The target is Elongation factor P.

Target sequence: MNLKATELRKGLVLIKDGQLQIITEYSHHTPGNWRAIIQVKTRNLQTGQNGSFRPAAGEQFEVAYLDKKKCQYLYQEANGNYCFMDAETYEQFQLEKEMAEDKMRFVRESDEIEVTFHETTAVSIELPPQVVLEITEAELAVKGNSATNVKKDAVLETGAPIRVPLHINAGEKVKVSTDTGEFMGRASE

Starting binder, a 64-residue miniprotein: MSKFIRKLKRVMKNKGYSSAARRVARLLYKLLKKKPGGSFTPAEKRAIDVLVAQFERLLAKRRQ

In silico complex, binder last:
């Protein structure tokens, strides 16, 4: 589907230079004459890079139709790929390790997550800004150190490493930022 | 079948089971309740097989 620059809006995804670019900001201003000023800001869905451009009002852009599906994470294959199930159709599919591994650090077996597809290809995974995960291993605390901002190595129930304050031990549930991978606090009961 | 469904309900409501086991029990329960007569598609049968295997593995792991 092609749209003119004047028909664009925040949230549309453009196919531009072979890359999927989500529109993050859009402004269209026509000063007291008919010369239109259109500003589009984007983020590349594959690389995360921000961009911007000023199109001519009649310039056409190819718009990708993206399909968002709720999917259940089943297990990781021996090759490192992640096996999922569409929550509505129950069809199983794999996400490639290289595409998914950074975000799968925060996803437990049986968790439901939103996967974004372009045609039949998964192009992104959407996670909430933070999740609650259990610590399965933690270094022993260093006694006699009074610094409360000192951190130690630990392992989340997903197998991913995390650094936590010294008072956090195995068996505790913690809030984790899915954007940064950082400890955000102990989960309240 | 109805015995298994009752087991799933028991597991998903009992915090004595791991969070993972309860989540898988909930998924299985939802899927089995979708078609109470048991007329599942091939995709649904494969999903049930995978989820049952996961469920049993998670219950066995709890006994460690």
């Amino acid at each position: 589907m092609n749209l003119k620059a004047t028909e664009l809006r925040k949230g549309l995804v453009l196919i531009k230079d072979g890359q999927l670019q989500i529109i993050t900001e859009y402004s269209h201003h026509t000063p007291g004459n008919w010369r239109a000023i259109i500003q589009v800001k984007t983020r590349n869905l594959q690389t995360g890079q921000n961009g911007s451009f000023r199109p001519a009002a009649g310039e056409q852009f190819e718009v990708a139709y993206l399909d968002k599906k709720k999917c259940q994470y089943l297990y990781q294959e021996a090759n490192g790929n992640y096996c999922f199930m569409d929550a509505e159709t129950y069809e199983q599919f794999q996400l490639e390790k290289e595409m998914a591994e950074d975000k799968m650090r925060f996803v437990r077996e049986s968790d439901e997550i939103e996967v974004t597809f372009h045609e039949t290809t998964a192009v992104s995974i959407e996670l909430p800004p933070q999740v609650v995960l259990e610590i399965t291993e933690a270094e022993l605390a260093v006694k006699g150190n009074s610094a409360t901002n000192v951190k130690k190595d630990a392992v989340l129930e997903t197998g991913a490493p995390i650094r936590v304050p010294l008072h956090i031990n195995a068996g505790e549930k913690v809030k984790v930022s899915t954007d940064t991978g950082e400890f955000m606090g102990r989960a309240s009961e | 079948m109805s015995k298994f469904i009752r087991k799933l309900k028991r597991v998903m409501k009992n915090k004595g089971y791991s969070s993972a086991a309860r989540r898988v029990a909930r998924l299985l329960y939802k899927l089995l309740k979708k078609k109470p007569g048991g007329s599942f598609t091939p995709a649904e049968k494969r999903a049930i097989d995978v989820l049952v295997a996961q469920f049993e593995r998670l219950l066995a792991k709890r006994r460690q």

All structures and outcomes described here are predicted by a model, and none comes from an experiment.

## Trial 1: R23Y

The first substitution is R23Y, in helix 2 of the binder. The arginine forms a salt bridge with target D111 and hydrogen-bonds to target S110 and the backbone of E109, while lying against the target's like-charged R108.

Predicted binding is weaker than for the starting design. The variant cannot be placed on the target reliably, so its contacts are unknown. The arginine's polar bonds are probably worth more than any relief from charge repulsion, and R23 stays.

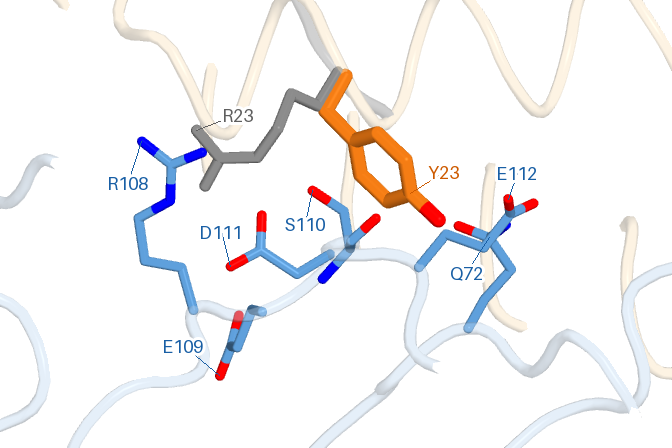
R23Y, overlaid on the earlier pose, with the old side chain in gray, the new one in orange and target residues, including R108, E109, S110 and D111, in blue. Only one of the repeated predictions is pictured each time, with dashes for its possible hydrogen bonds; a bond that most other predictions lack is treated as absent in the text.

## Trial 2: E44D

E44D shortens an acidic side chain in helix 3 that rests against target Y90.

The variant ranks about level with the starting design and is not kept. D44 hydrogen-bonds to target Q92 and the binder shifts. Its L27 reaches target Y90, while its R23 trades bonds to target S110 and D111 for contacts with Q72 and E112. The gains and losses appear to cancel.

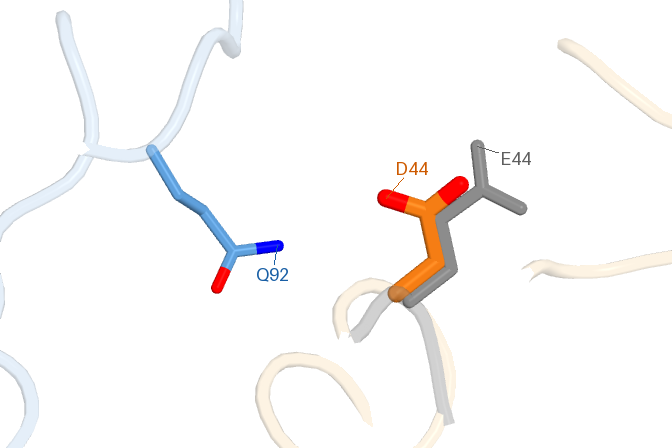
E44D beside target Q92, with the earlier binder superimposed on the new pose.

## Trial 3: L51I

In helix 3, L51 only grazes target L74 and M85. L51I moves the branch of this hydrophobic side chain closer to the backbone.

Predicted binding is essentially unchanged, so the leucine remains. I51 sits more firmly against both target residues and new polar contacts form elsewhere, but binder V50 loses target L74 and binder R23 loses its bonds to target S110 and D111. Better local packing seems to be offset across the interface.

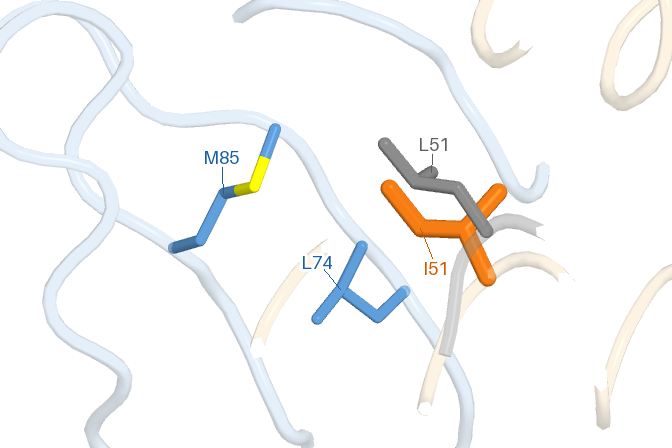
L51I with target L74 and M85.

## Trial 4: L27Y

L27Y puts an aromatic ring with a hydroxyl group into helix 2, where the leucine lies against target Q72 and S110.

The substitution is computed to be unfavorable and is dropped. The tyrosine keeps target Q72, loses S110, reaches M85, A87 and Y90, and hydrogen-bonds to the A87 backbone. These added contacts do not explain the decline, although the rigid ring may fit the space less well than leucine.

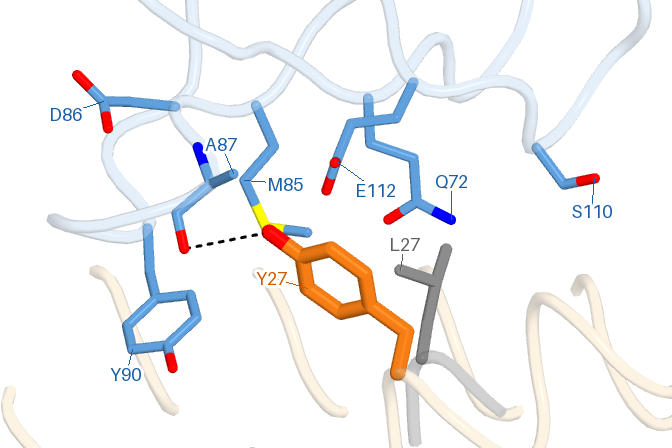
L27Y among target residues including Q72, M85, A87, Y90 and S110.

## Trial 5: A43E

The small A43 of helix 3 touches target E91. A43E gives it a longer, negatively charged side chain.

This variant ranks lower than the starting design, and alanine is retained. No dependable bound arrangement emerges. A plausible cause is that the new carboxylate crowds and repels that of target E91, which is also the salt-bridge partner of binder R46.

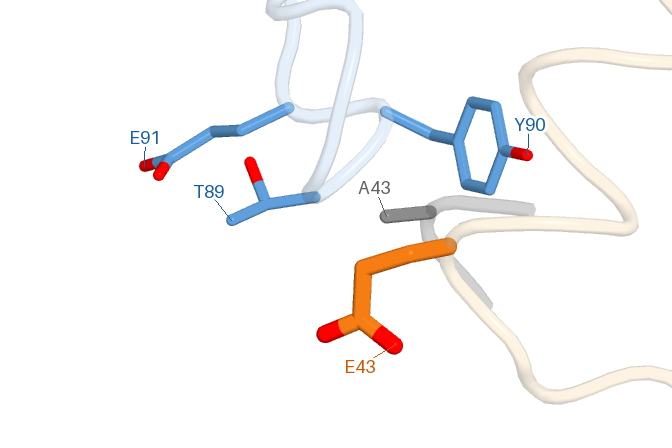
A43E near target T89, Y90 and E91.

## Trial 6: L31E

L31E introduces a charge in helix 2, at a leucine that leans on target Y90.

The change is predicted to diminish binding greatly, and the starting design remains the best design so far. The model finds no convincing placement for the variant. Glutamate probably sacrifices nonpolar contact with the tyrosine, and its charge would be costly to shield from water.

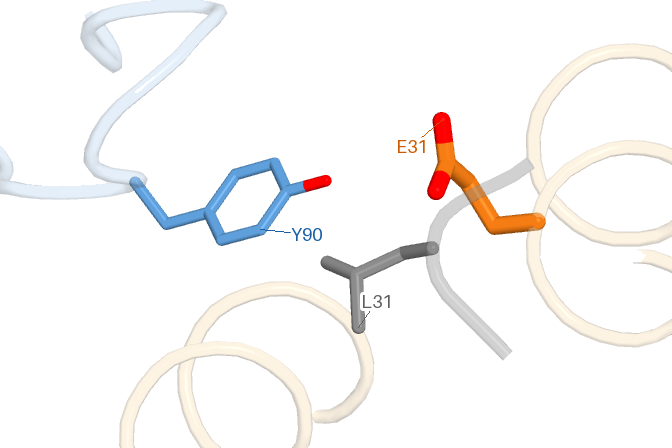
L31E next to target Y90.

## Trial 7: Q54M

Q54, in helix 3, hydrogen-bonds to the backbone of target L74. Q54M replaces it with a flexible, nonpolar side chain of similar length.

Predicted binding is much stronger, and this variant becomes the best design so far. The methionine gives up the hydrogen bond and nestles against target L74. An interfacial hydrogen bond often yields little net gain, since both partners must first part with water. Covering a hydrophobic leucine is likely the better use of this position.

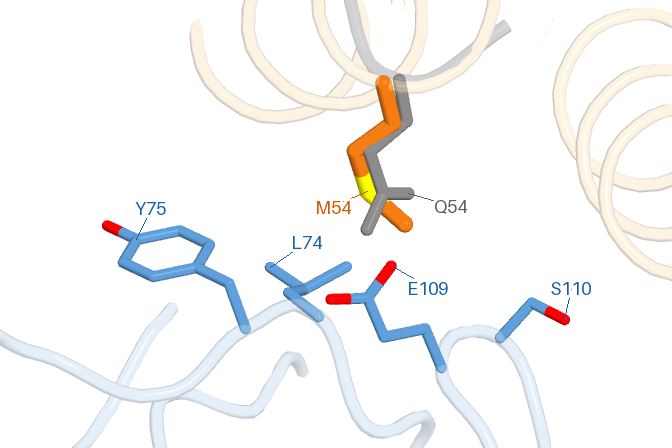
Q54M with target L74, Y75, E109 and S110.

## Trial 8: V50T

With Q54M carried forward, V50T exchanges a methyl group for a hydroxyl one turn away in helix 3. The valine contacts target L74 and Y75.

The substitution is computed to be neutral and is not adopted. T50 still touches target Y75 and hydrogen-bonds to target Q92, which may compensate for the lost contact with L74.

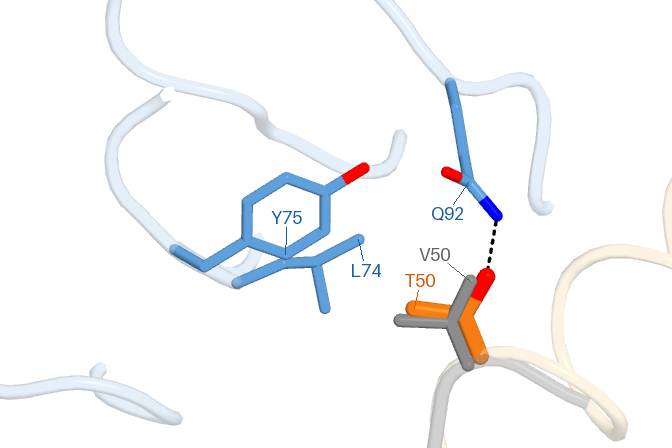
V50T with target L74, Y75 and Q92.

## Trial 9: R62A

R62A removes a long, positively charged side chain near the end of helix 3, where the arginine has no lasting contact with the target.

The variant ranks about the same as the best design so far, which keeps R62. Alanine finds no regular partner either, suggesting that this position contributes little to recognition.

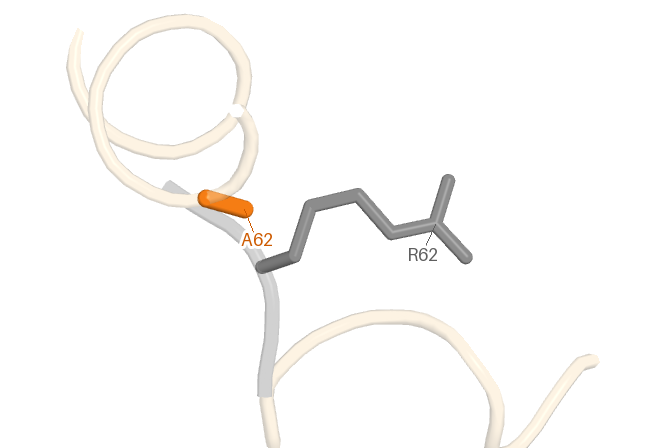
R62A, with no target residue near enough to be drawn.

## Trial 10: R63Q

The next residue of helix 3, R63, merely brushes target E134. R63Q removes its charge while keeping it polar.

Predicted binding holds steady, and the substitution is not carried forward. Q63 makes no persistent contact with the target. The glancing approach of opposite charges was probably worth little.

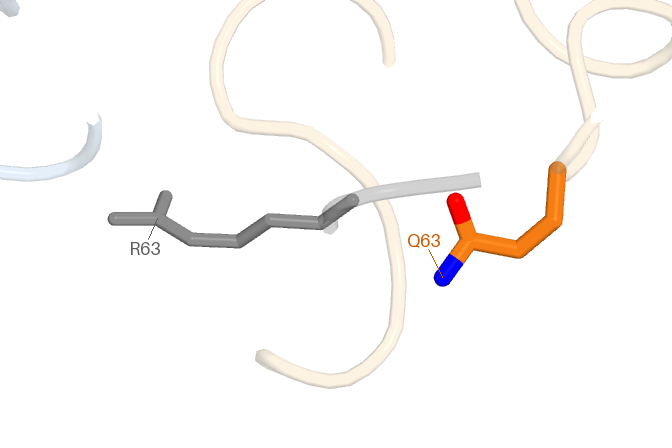
R63Q, with the earlier binder superimposed on the new pose and no target residue within drawing range.

## Trial 11: L31E on the Q54M design

L31E is now made in the binder that carries M54. As before, the helix 2 leucine rests on target Y90.

The result ranks far lower than the best design so far and is discarded. Again no reliable complex is predicted. The gain in helix 3 apparently cannot make up for putting a charge in place of this hydrophobic contact.

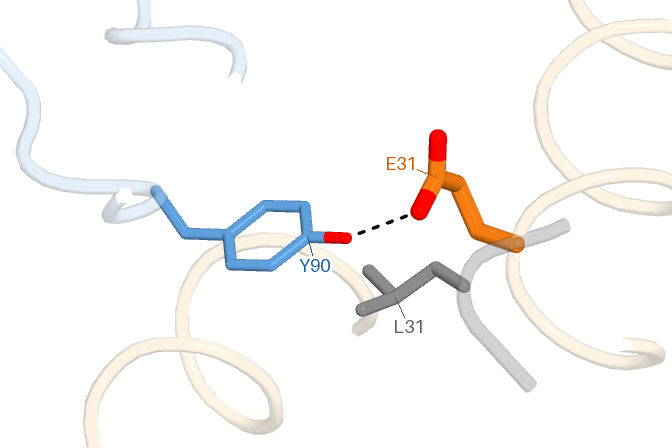
L31E in the Q54M design, beside target Y90.

## Trial 12: L31W

L31W replaces the same leucine, in contact with target Y90, with a large aromatic side chain.

It is computed to be strongly unfavorable, so L31 stays. The binder's position on the target becomes uncertain. Because tryptophan is largely nonpolar, hydrophobicity alone seems insufficient here, and the indole may be too bulky or the wrong shape.

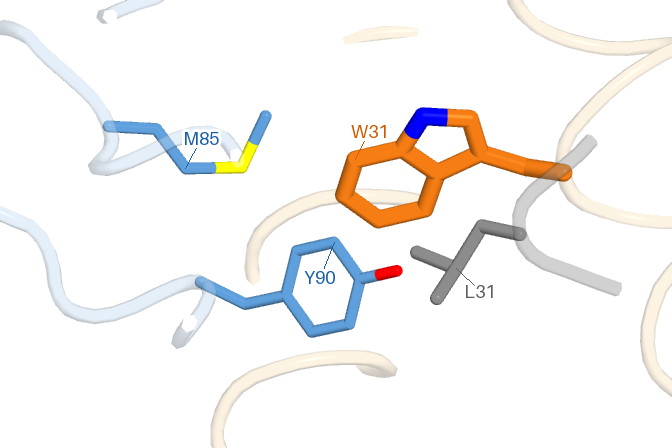
L31W with target M85 and Y90.

## Trial 13: L31Q

L31Q offers target Y90 a neutral, polar side chain closer in size to the leucine that touches it.

Predicted binding is much weaker, and the leucine is again kept. Q31 both touches and hydrogen-bonds to target Y90, but helix 3 loosens: binder A43 and R46 lose target E91, and binder V50 loses target Y75. Taken together, glutamate, tryptophan and glutamine suggest that position 31 needs both nonpolar character and moderate size to seat the binder.

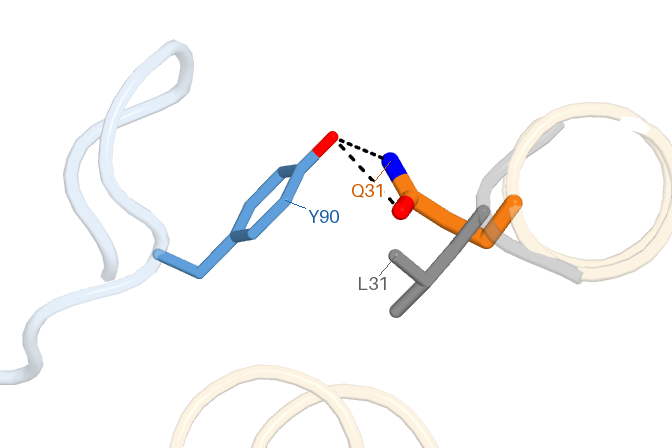
L31Q beside target Y90.

## Trial 14: L27F

L27F places a phenyl ring in helix 2, where the leucine meets target Q72 and S110.

The substitution is predicted to diminish binding sharply and is set aside. F27 contacts target Q72, M85, A87 and Y90 but not S110, the binder shifts, and its V50 separates from target Y75. Tyrosine and phenylalanine reach the same residues and both rank lower than leucine, so the likely problem is the ring they share.

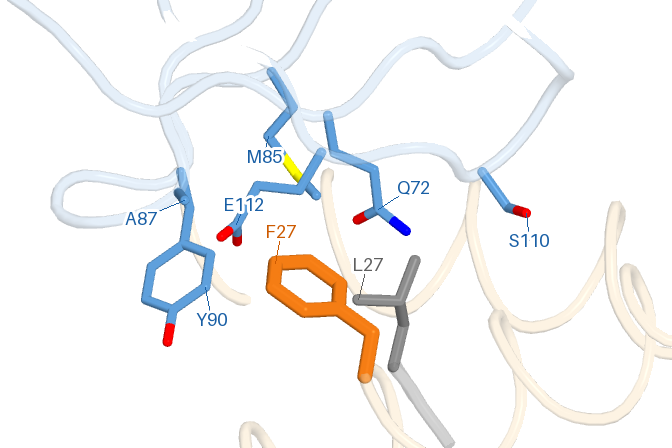
L27F among target residues including Q72, M85, A87, Y90 and S110.

## Trial 15: L58H

L58, one turn beyond M54 in helix 3, has no consistent contact with the target. L58H gives it a polar imidazole ring.

The change is predicted to boost binding and is kept. H58 hydrogen-bonds to target E109, and in helix 2, K34 comes to rest against target Y90. The likely benefit is that an unengaged hydrophobic side chain becomes a partner for a nearby acidic residue, with no existing contact given up.

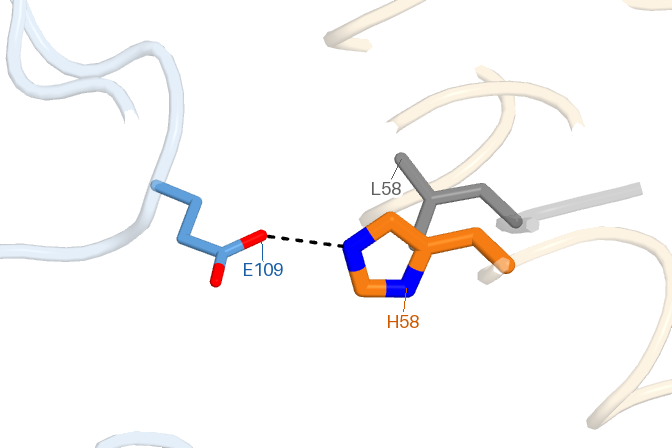
L58H with target E109.

## The final design

The best design overall is Q54M+L58H. It ranks far higher than the starting design, and its interface is predicted with confidence.

Final sequence: MSKFIRKLKRVMKNKGYSSAARRVARLLYKLLKKKPGGSFTPAEKRAIDVLVAMFERHLAKRRQ

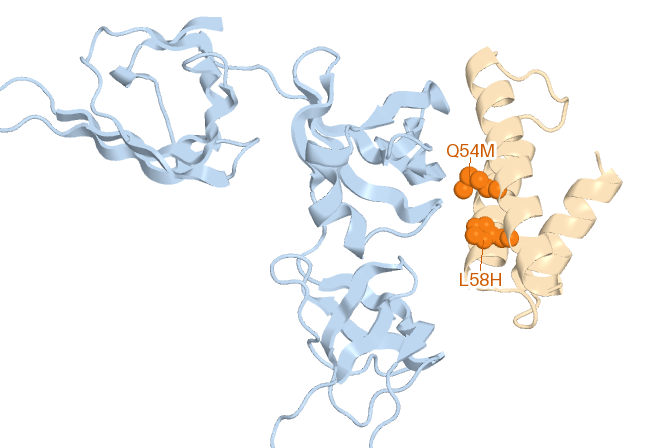
The final complex, with the target in pale blue, the binder in pale orange and the side chains from Q54M+L58H as orange spheres.

## What the predictions favor

The predictions favor a binder whose helices 2 and 3 cover target Y90 and the L74 and Y75 patch with suitably sized nonpolar side chains. Around target Y90, this means leucine at binder position 31, accompanied by contacts from K34, E44 and A47. Leucine is also preferred to an aromatic residue at binder position 27, which in the final design meets target Q72, M85 and S110. Against target L74, methionine at binder position 54 gives the largest predicted gain. Nearby there is some latitude, with binder position 50 accepting valine or threonine and position 51 leucine or isoleucine.

Polar contacts flank this packing. Binder R23 hydrogen-bonds to target S110 and the E109 backbone, and in the final design forms a salt bridge with target E157. Binder R57 and H58 engage target E109, while binder R46 pairs with target E91 beside the small A43 of the binder. The roles of binder K34, R46, A47 and R57 rest on modelled contacts alone, since none is substituted, and the changes at positions 62 and 63 make little difference.

The predictions argue against charged, polar or very bulky side chains at binder position 31, aromatic rings at 27, an acid at 43 and tyrosine in place of R23. They also caution against judging a substitution by the contacts it adds: on this target, a new contact appears most useful when it suits the local chemistry and leaves the rest of the interface in place.